# Shaping a minibinder against a DUF1993 protein

The target is a DUF1993 domain-containing protein from Pseudoalteromonas, and the binder is a helical miniprotein of 65 residues.

Target sequence: MTDIIEPFVHYLNQLQAILARDDIKDELLMRRLSPDMFPFHQQVSTAAALSLRCCCPLFNREVANFKRPIVSVADLQEEIDDTLDYLTQLQDVSLDEMPTSITFVAGFTNHTLEPEKYFQLYAWPNFLFHFSMAYAILRAAGIPLGKGDFDGFHRYPAGFSFPS

Starting binder: MDELREMMKKYGLTAEQADEIIWDMNQMPPDASRATMVARIALYADDLSPEALEELAEFFARRRR

Modelled complex:
């Protein structure tokens, strides 16, 4: 876990590329998979926020917060841009020593974890959870995303399609 | 906790909304204004009435004392 920033930057860039698609329109912002789950815009915004909630404490910094009212896809793109700018600036900073533990609230409970476990068990999986929920909302709305739009690695030959 | 659960039922606040609100209120400085707290809660629960947002802000303000 020597570079905890790179995974977040990679996937936030993937999310930004998804948001830049011509078929991602403002009416998708309020789509949700279930009435009790966050709509698309909050899934995206929460993923971006979790990257900062992970990285800032591990760099001994106050958690930066770029959340703003979201009424358009451009608002989300701006939040992600600000988040990426902050994270890439952290990559230029030497990390001398991580804190010995991270205390955080999840649900109604305070938790304490060592930095590696905080990243591996809490912050990174929750980032992916919200990105995955955002992806799923777009898929359910008929946006033709593939696995490569999510991870940036999956490629298929030109003209290839799965049977289903 | 019981009071928060009652407000969640009263206002239809989801577990996801409550999680984010709790996290954000724990980050607030002790002297944050009520208006600031209301605005931050609204970022997670913009479907709540102004009255619901004020009651939630009051709940968290009391617990910080």
């Amino acid at each position: 876990m020597t570079d905890i920033i790179e995974p977040f930057v990679h996937y936030l860039n993937q999310l930004q590329a998804i948001l830049a698609r011509d078929d991602i329109k403002d009416e998708l912002l309020m789509r949700r998979l279930s009435p009790d789950m966050f709509p698309f815009h909050q899934q995206v915004s929460t993923a971006a926020a979790l990257s900062l909630r992970c990285c800032c404490p591990l760099f001994n910094r106050e958690v930066a917060n770029f959340k703003r009212p979201i009424v358009s896809v451009a608002d989300l793109q701006e939040e992600i841009d600000d988040t990426l700018d902050y994270l890439t600036q952290l990559q230029d900073v030497s990390l001398d020593e991580m804190p010995t533990s991270i205390t955080f609230v999840a649900g109604f409970t305070n938790h304490t974890l060592e930095p590696e476990k905080y990243f591996q068990l809490y912050a990174w999986p929750n980032f992916l959870f919200h990105f995955s929920m955002a992806y799923a909302i777009l898929r359910a709305a008929g946006i033709p995303l593939g696995k490569g739009d999510f991870d940036g690695f999956h490629r298929y030959p030109a003209g290839f399609s799965f049977p289903s | 906790m019981d009071e928060l659960r009652e407000m969640m039922k009263k206002y239809g606040l989801t577990a996801e909304q409550a999680d984010e609100i709790i996290w954000d209120m724990n980050q607030m400085p002790p002297d944050a204004s009520r208006a600031t707290m209301v605005a931050r809660i609204a970022l997670y629960a913009d479907d709540l009435s102004p009255e619901a947002l004020e009651e939630l802000a009051e709940f968290f303000a009391r617990r910080r004392r």

The site includes three loop regions of the target, around Phe38, from Val63 to Pro69, and at Gly107 and Phe108, along with helical residues such as Gln42 and Arg53. Every structure and every gain, loss or tie described here is computed rather than measured. Mutations always refer to the binder.

## Helix 2 and the loops around target Phe38 and Phe108

Candidate 1 makes T14I and E16Y. Binder Thr14 rests on target Asp36, while Glu16, in helix 2, lies against target Met37 and Phe38 and hydrogen-bonds to the latter's backbone. Predicted binding is weaker than for the starting design. The binder cannot be placed reliably; losing the glutamate's hydrogen bond is one possible cause.

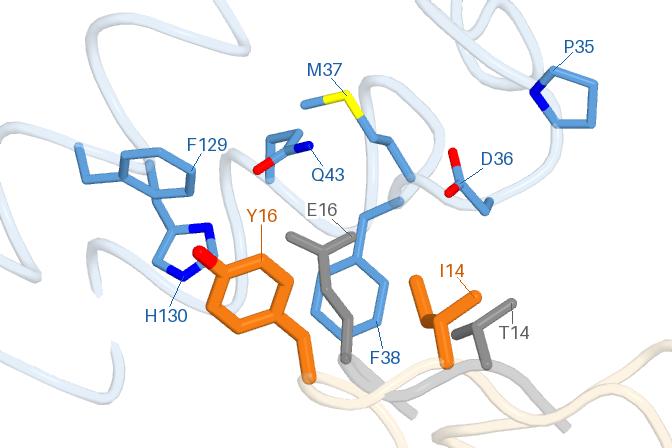
T14I and E16Y near target Asp36, Met37 and Phe38, with old side chains gray, new ones orange and target residues blue. Here and below, any dashes link polar atoms that lie close in one sampled model; some don't hold up in repeat predictions, and the text doesn't count them.

Candidate 2 pairs E16F with L43Q. Binder Leu43, in helix 3, leans on target Lys67, Arg68 and Pro69, and its backbone hydrogen-bonds to target Gln42. The pair ranks lower than the start. Its docking is uncertain, and either altered patch could be responsible.

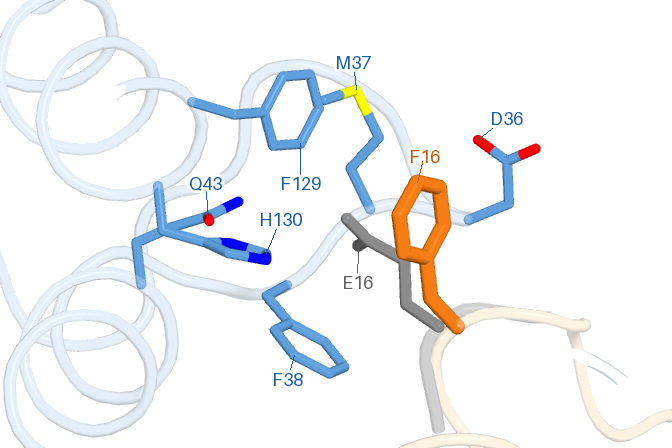
E16F beside target Met37 and Phe38.

Candidate 3 combines E16V with N26S, Q27H and R40L, at three positions that graze target Val105, Val63 and Asn65, respectively. The set is predicted to be deleterious. Again no clear binding mode emerges, which casts suspicion on the replacement of Glu16, common to all three candidates.

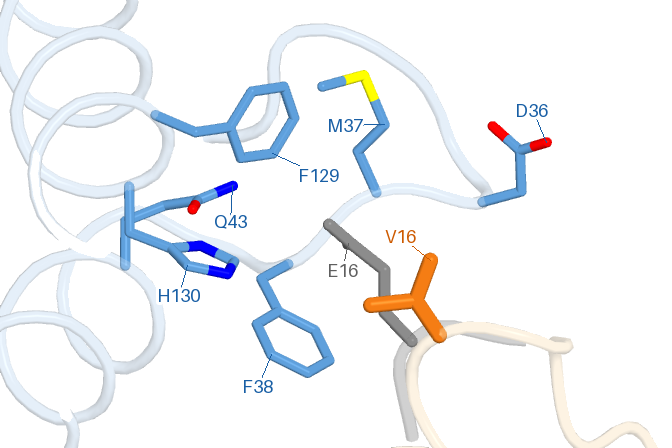
E16V with target Asp36, Met37 and Phe38.

Candidate 4 carries I22N alone, at a helix 2 isoleucine that sits against target Phe108. It is predicted to stabilize the complex and becomes the current lead. The asparagine keeps the Phe108 contact; a polar amide may suit the neighboring loop backbone better than a branched hydrocarbon does.

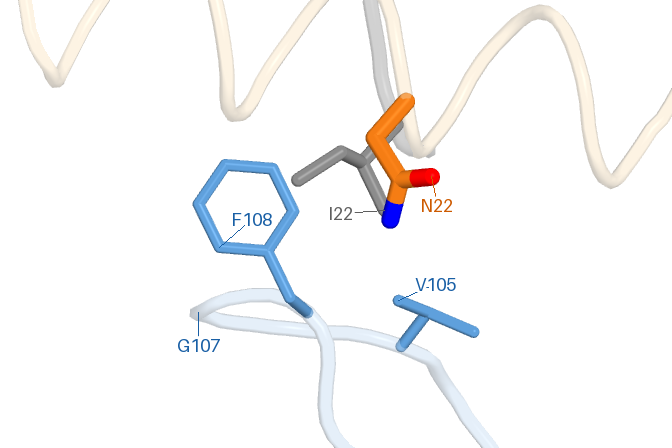
I22N beside target Val105, Gly107 and Phe108.

Candidate 5 makes only E16L, replacing the glutamate that touches target Phe38 and bonds to its backbone. Predicted affinity is far lower than for the current lead, and the modelled complex is unreliable. Like the phenylalanine and valine tried earlier, leucine has no hydrogen-bond acceptor, and tyrosine holds its oxygen farther out. The position probably needs a well-placed acceptor.

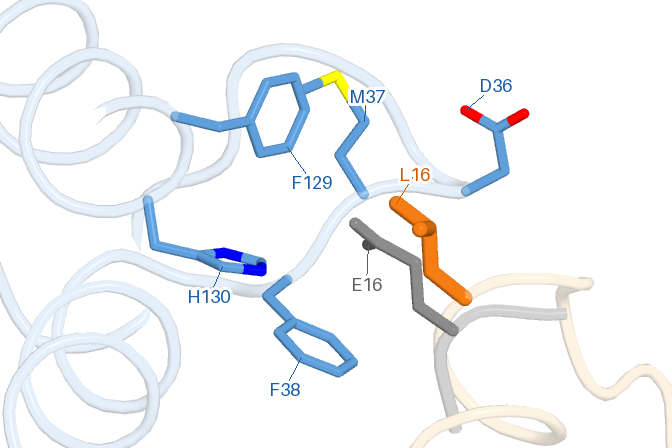
E16L facing target Met37 and Phe38.

Candidate 6 introduces Q17E next door, where the glutamine only brushes target Phe38. Predicted binding is stronger, and the mutation is kept. Glu17 now rests on Phe38, while binder Asp46 gains contact with target Met30 and a hydrogen bond to target His41. The benefit may come from the binder settling more closely along this edge.

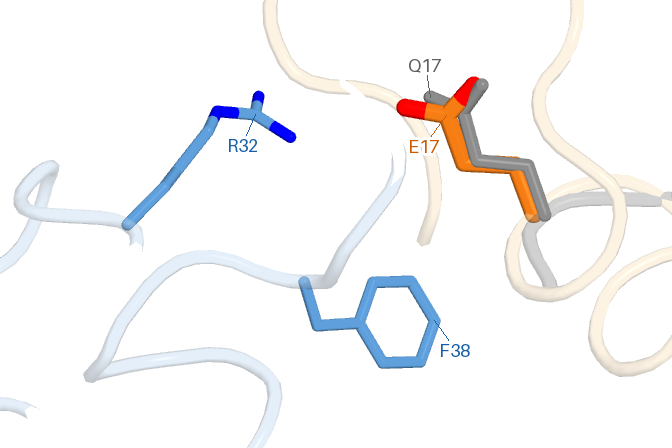
Q17E with target Arg32 and Phe38.

## The aromatic residue facing target Arg53

Candidate 7 makes D19S and W23Y in helix 2. Binder Asp19 hydrogen-bonds to the backbone of target Gly107, and binder Trp23 covers target Arg53 and Val63. The pair is predicted to destabilize the complex greatly. Ser19 keeps the Gly107 bond and binder Asn22 gains one, but Tyr23 retains only Arg53, and binder Asp46 loses its bond to target His41. That loss, or removal of the charge at position 19, may contribute.

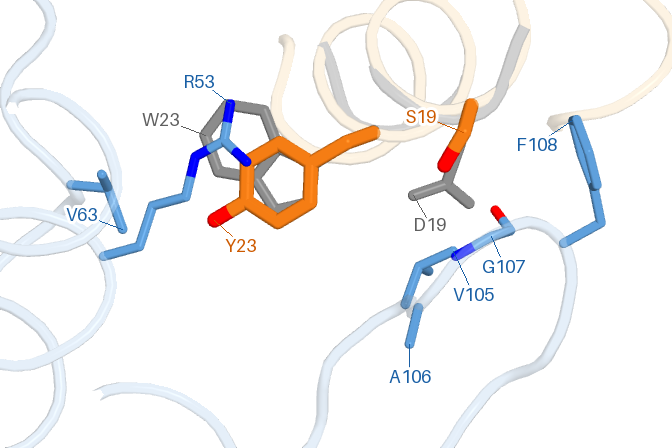
D19S and W23Y with target Arg53, Val63 and Gly107.

Candidate 8 pairs the same W23Y with L53A, at a helix 4 leucine with no lasting target contact. It ranks higher, and both mutations join the current lead. Tyr23 again lies against target Arg53, and binder Asp24 gains a hydrogen bond to target Asn65, perhaps because the smaller ring allows a closer approach. Tyrosine is evidently tolerated, which implicates D19S in the previous result, though neither mutation here can take sole credit.

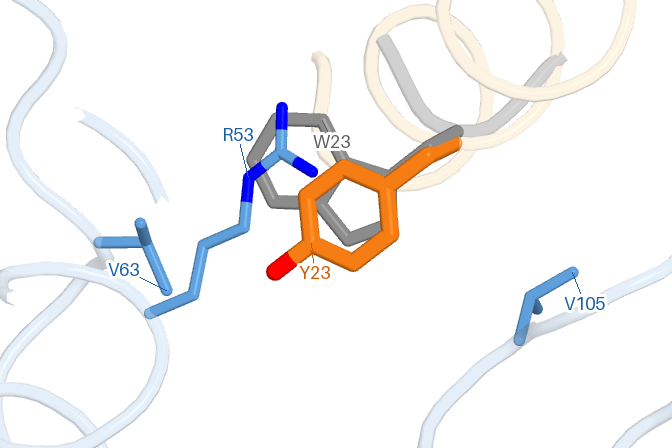
W23Y beside target Arg53 and Val63.

## Around target His41 and Gln42, and neighboring patches

Candidate 9 combines L4I, N26S, M28Q and D46P. Binder Leu4 touches target Phe108, binder Asn26 touches target Val105, and binder Met28 has no regular partner. Asp46, in a binder loop, engages target Met30 and His41. Predicted binding is much weaker. Ile4 keeps its contact, but Ser26 and Pro46 disengage, and the binder loses both Glu17's contact with target Phe38 and Leu43's bond to target Gln42. Proline cannot replace the aspartate's hydrogen bond and may distort the loop, although its effect is not isolated.

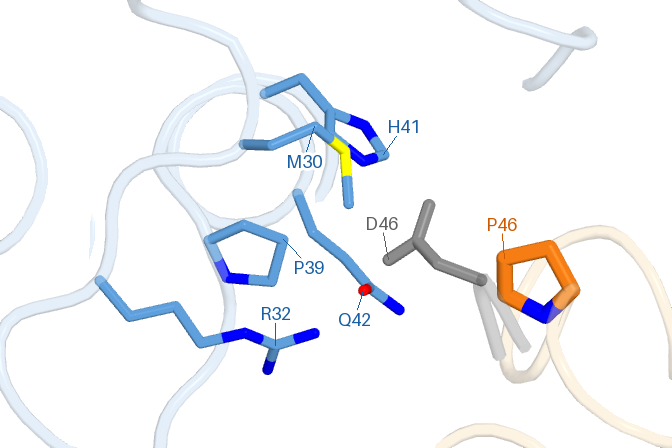
D46P near target Met30, His41 and Gln42.

Candidate 10 makes A45Y in the same loop, where alanine lightly touches target Gln42. It is predicted to be strongly deleterious. No dependable arrangement is found, suggesting that there is too little room for a large ring.

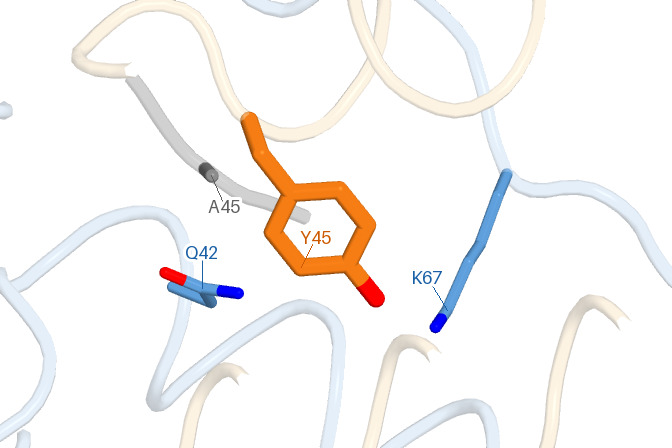
A45Y with target Gln42 and Lys67.

Candidate 11 carries E20T and R40T. Binder Glu20 lies on target Phe38 and forms a salt bridge with target Arg53, whereas binder Arg40 merely skims target Asn65. The candidate ranks far lower. Its placement is uncertain, and the lost salt bridge is the likelier cause, since threonine is short and uncharged.

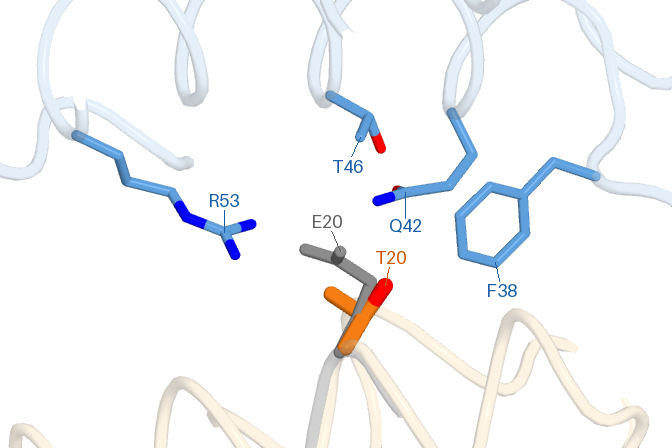
E20T with target Phe38, Gln42 and Arg53.

Candidate 12 makes L4M, E16Q, Q27M and L43W. The original residues meet target Phe108, the Phe38 loop, Val63 (faintly) and the Lys67 to Pro69 stretch, respectively. Predicted affinity is much lower. Yet Met4 and Trp43 preserve their contacts, Met27 settles on Val63, and Gln16 keeps the backbone hydrogen bond, losing only target Met37. These contacts do not explain so large a drop; the missing charge or the tryptophan's bulk might.

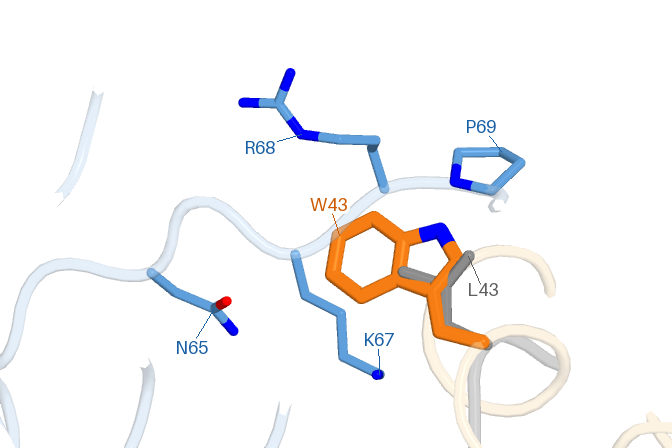
L43W against target Lys67, Arg68 and Pro69.

## The interface margins and the supporting helices

Candidate 13 introduces M1Y and E17Y, where the methionine touches target Phe108 and the glutamate touches target Phe38. The pair is predicted to destabilize the complex severely. There is no trustworthy model of its contacts, but giving up the previously favorable Glu17 is a plausible cause.

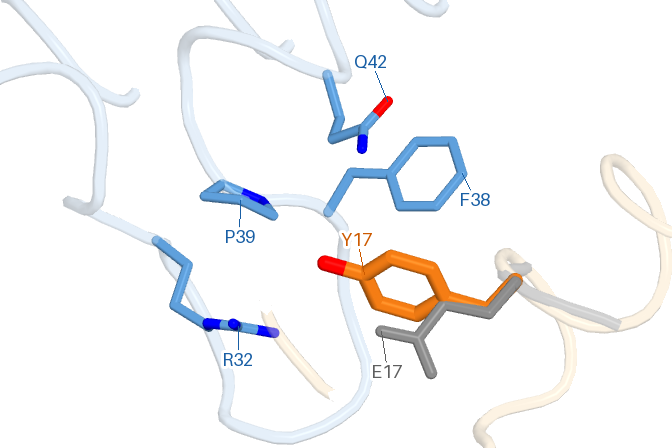
E17Y near target Arg32, Phe38 and Pro39.

Candidate 14 makes A57G, at a helix 4 position away from the interface. It is predicted to be neutral and is not kept. Glycine likewise makes no steady contact, and its tendency to loosen helices has no evident cost here.

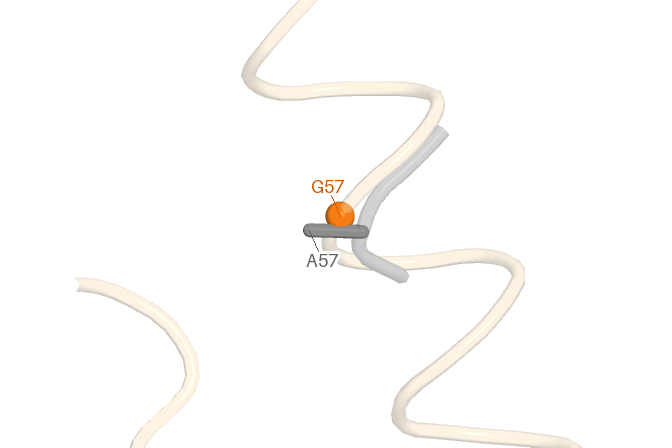
A57G, with no target residue close enough to draw.

Candidate 15 combines M1Q and N26H, at residues resting on target Phe108 and Val105, respectively. It ranks about the same, so the current lead stands. Gln1 only grazes target Gly107 and Phe108, while His26 maintains the Val105 contact, suggesting some latitude at both positions.

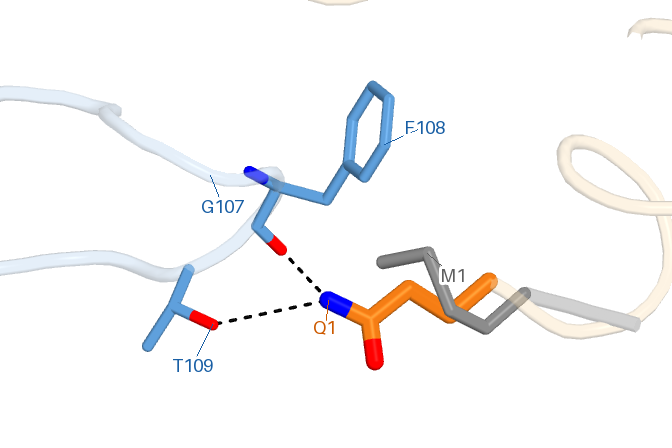
M1Q beside target Gly107 and Phe108.

Candidate 16 makes R5I and M7L in helix 1, with F60Y and R64A in helix 4; none of the original residues touches the target consistently. The set is predicted to be beneficial and is kept. The replacements also stay off the interface, but binder Asn22 gains a hydrogen bond to the backbone of target Gly107, and binder Ala18 leaves target Phe108. A shift in helix packing could be responsible, though no single mutation can be credited.

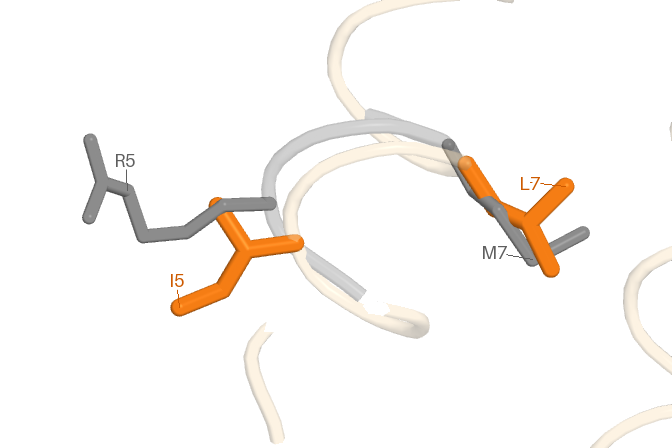
R5I and M7L, with no target residue within drawing range.

## What the target asks of a binder

Candidate 16 is the best design overall and ranks far higher than the start. It carries R5I, M7L, Q17E, I22N, W23Y, L53A, F60Y and R64A, and its interface is modelled with confidence.

Final binder: MDELIELMKKYGLTAEEADEINYDMNQMPPDASRATMVARIALYADDLSPEAAEELAEFYARRAR

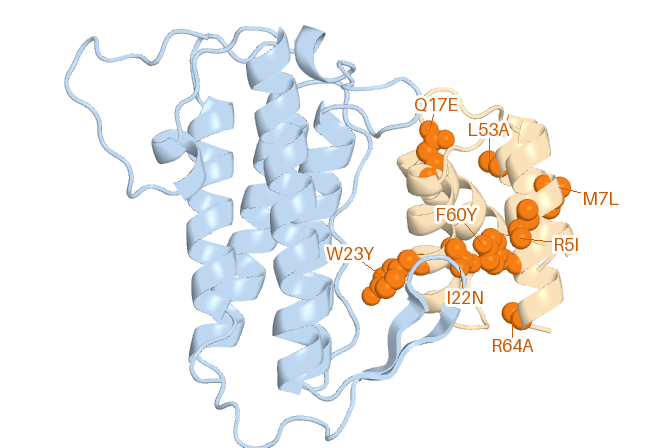
The final complex, with the target pale blue, the binder pale orange and side chains that differ from the start as orange spheres.

The predictions favor an acidic, polar face on binder helix 2. Glu16 bonds to the backbone of target Phe38, Glu17 rests on that same residue, and Glu20 pairs with target Arg53. Farther along the helix, they favor a small amide at 22 for the target's Gly107 backbone, an aromatic ring at 23 against Arg53, and an acceptor at 24 for target Asn65.

On one flank, the binder's nonpolar Met1, Leu4 and Met8 gather around target Phe108. On the other, binder Leu43 and Tyr44 lie against target Lys67 and bond through their backbones to target Gln42, while binder Asp46 bonds to target His41.

The predictions argue most directly against a hydrophobic residue at binder position 16 and a bulky one at 45. On evidence from combined mutations, they also discourage replacing the binder's Glu17, Asp19, Glu20, Leu43 or Asp46.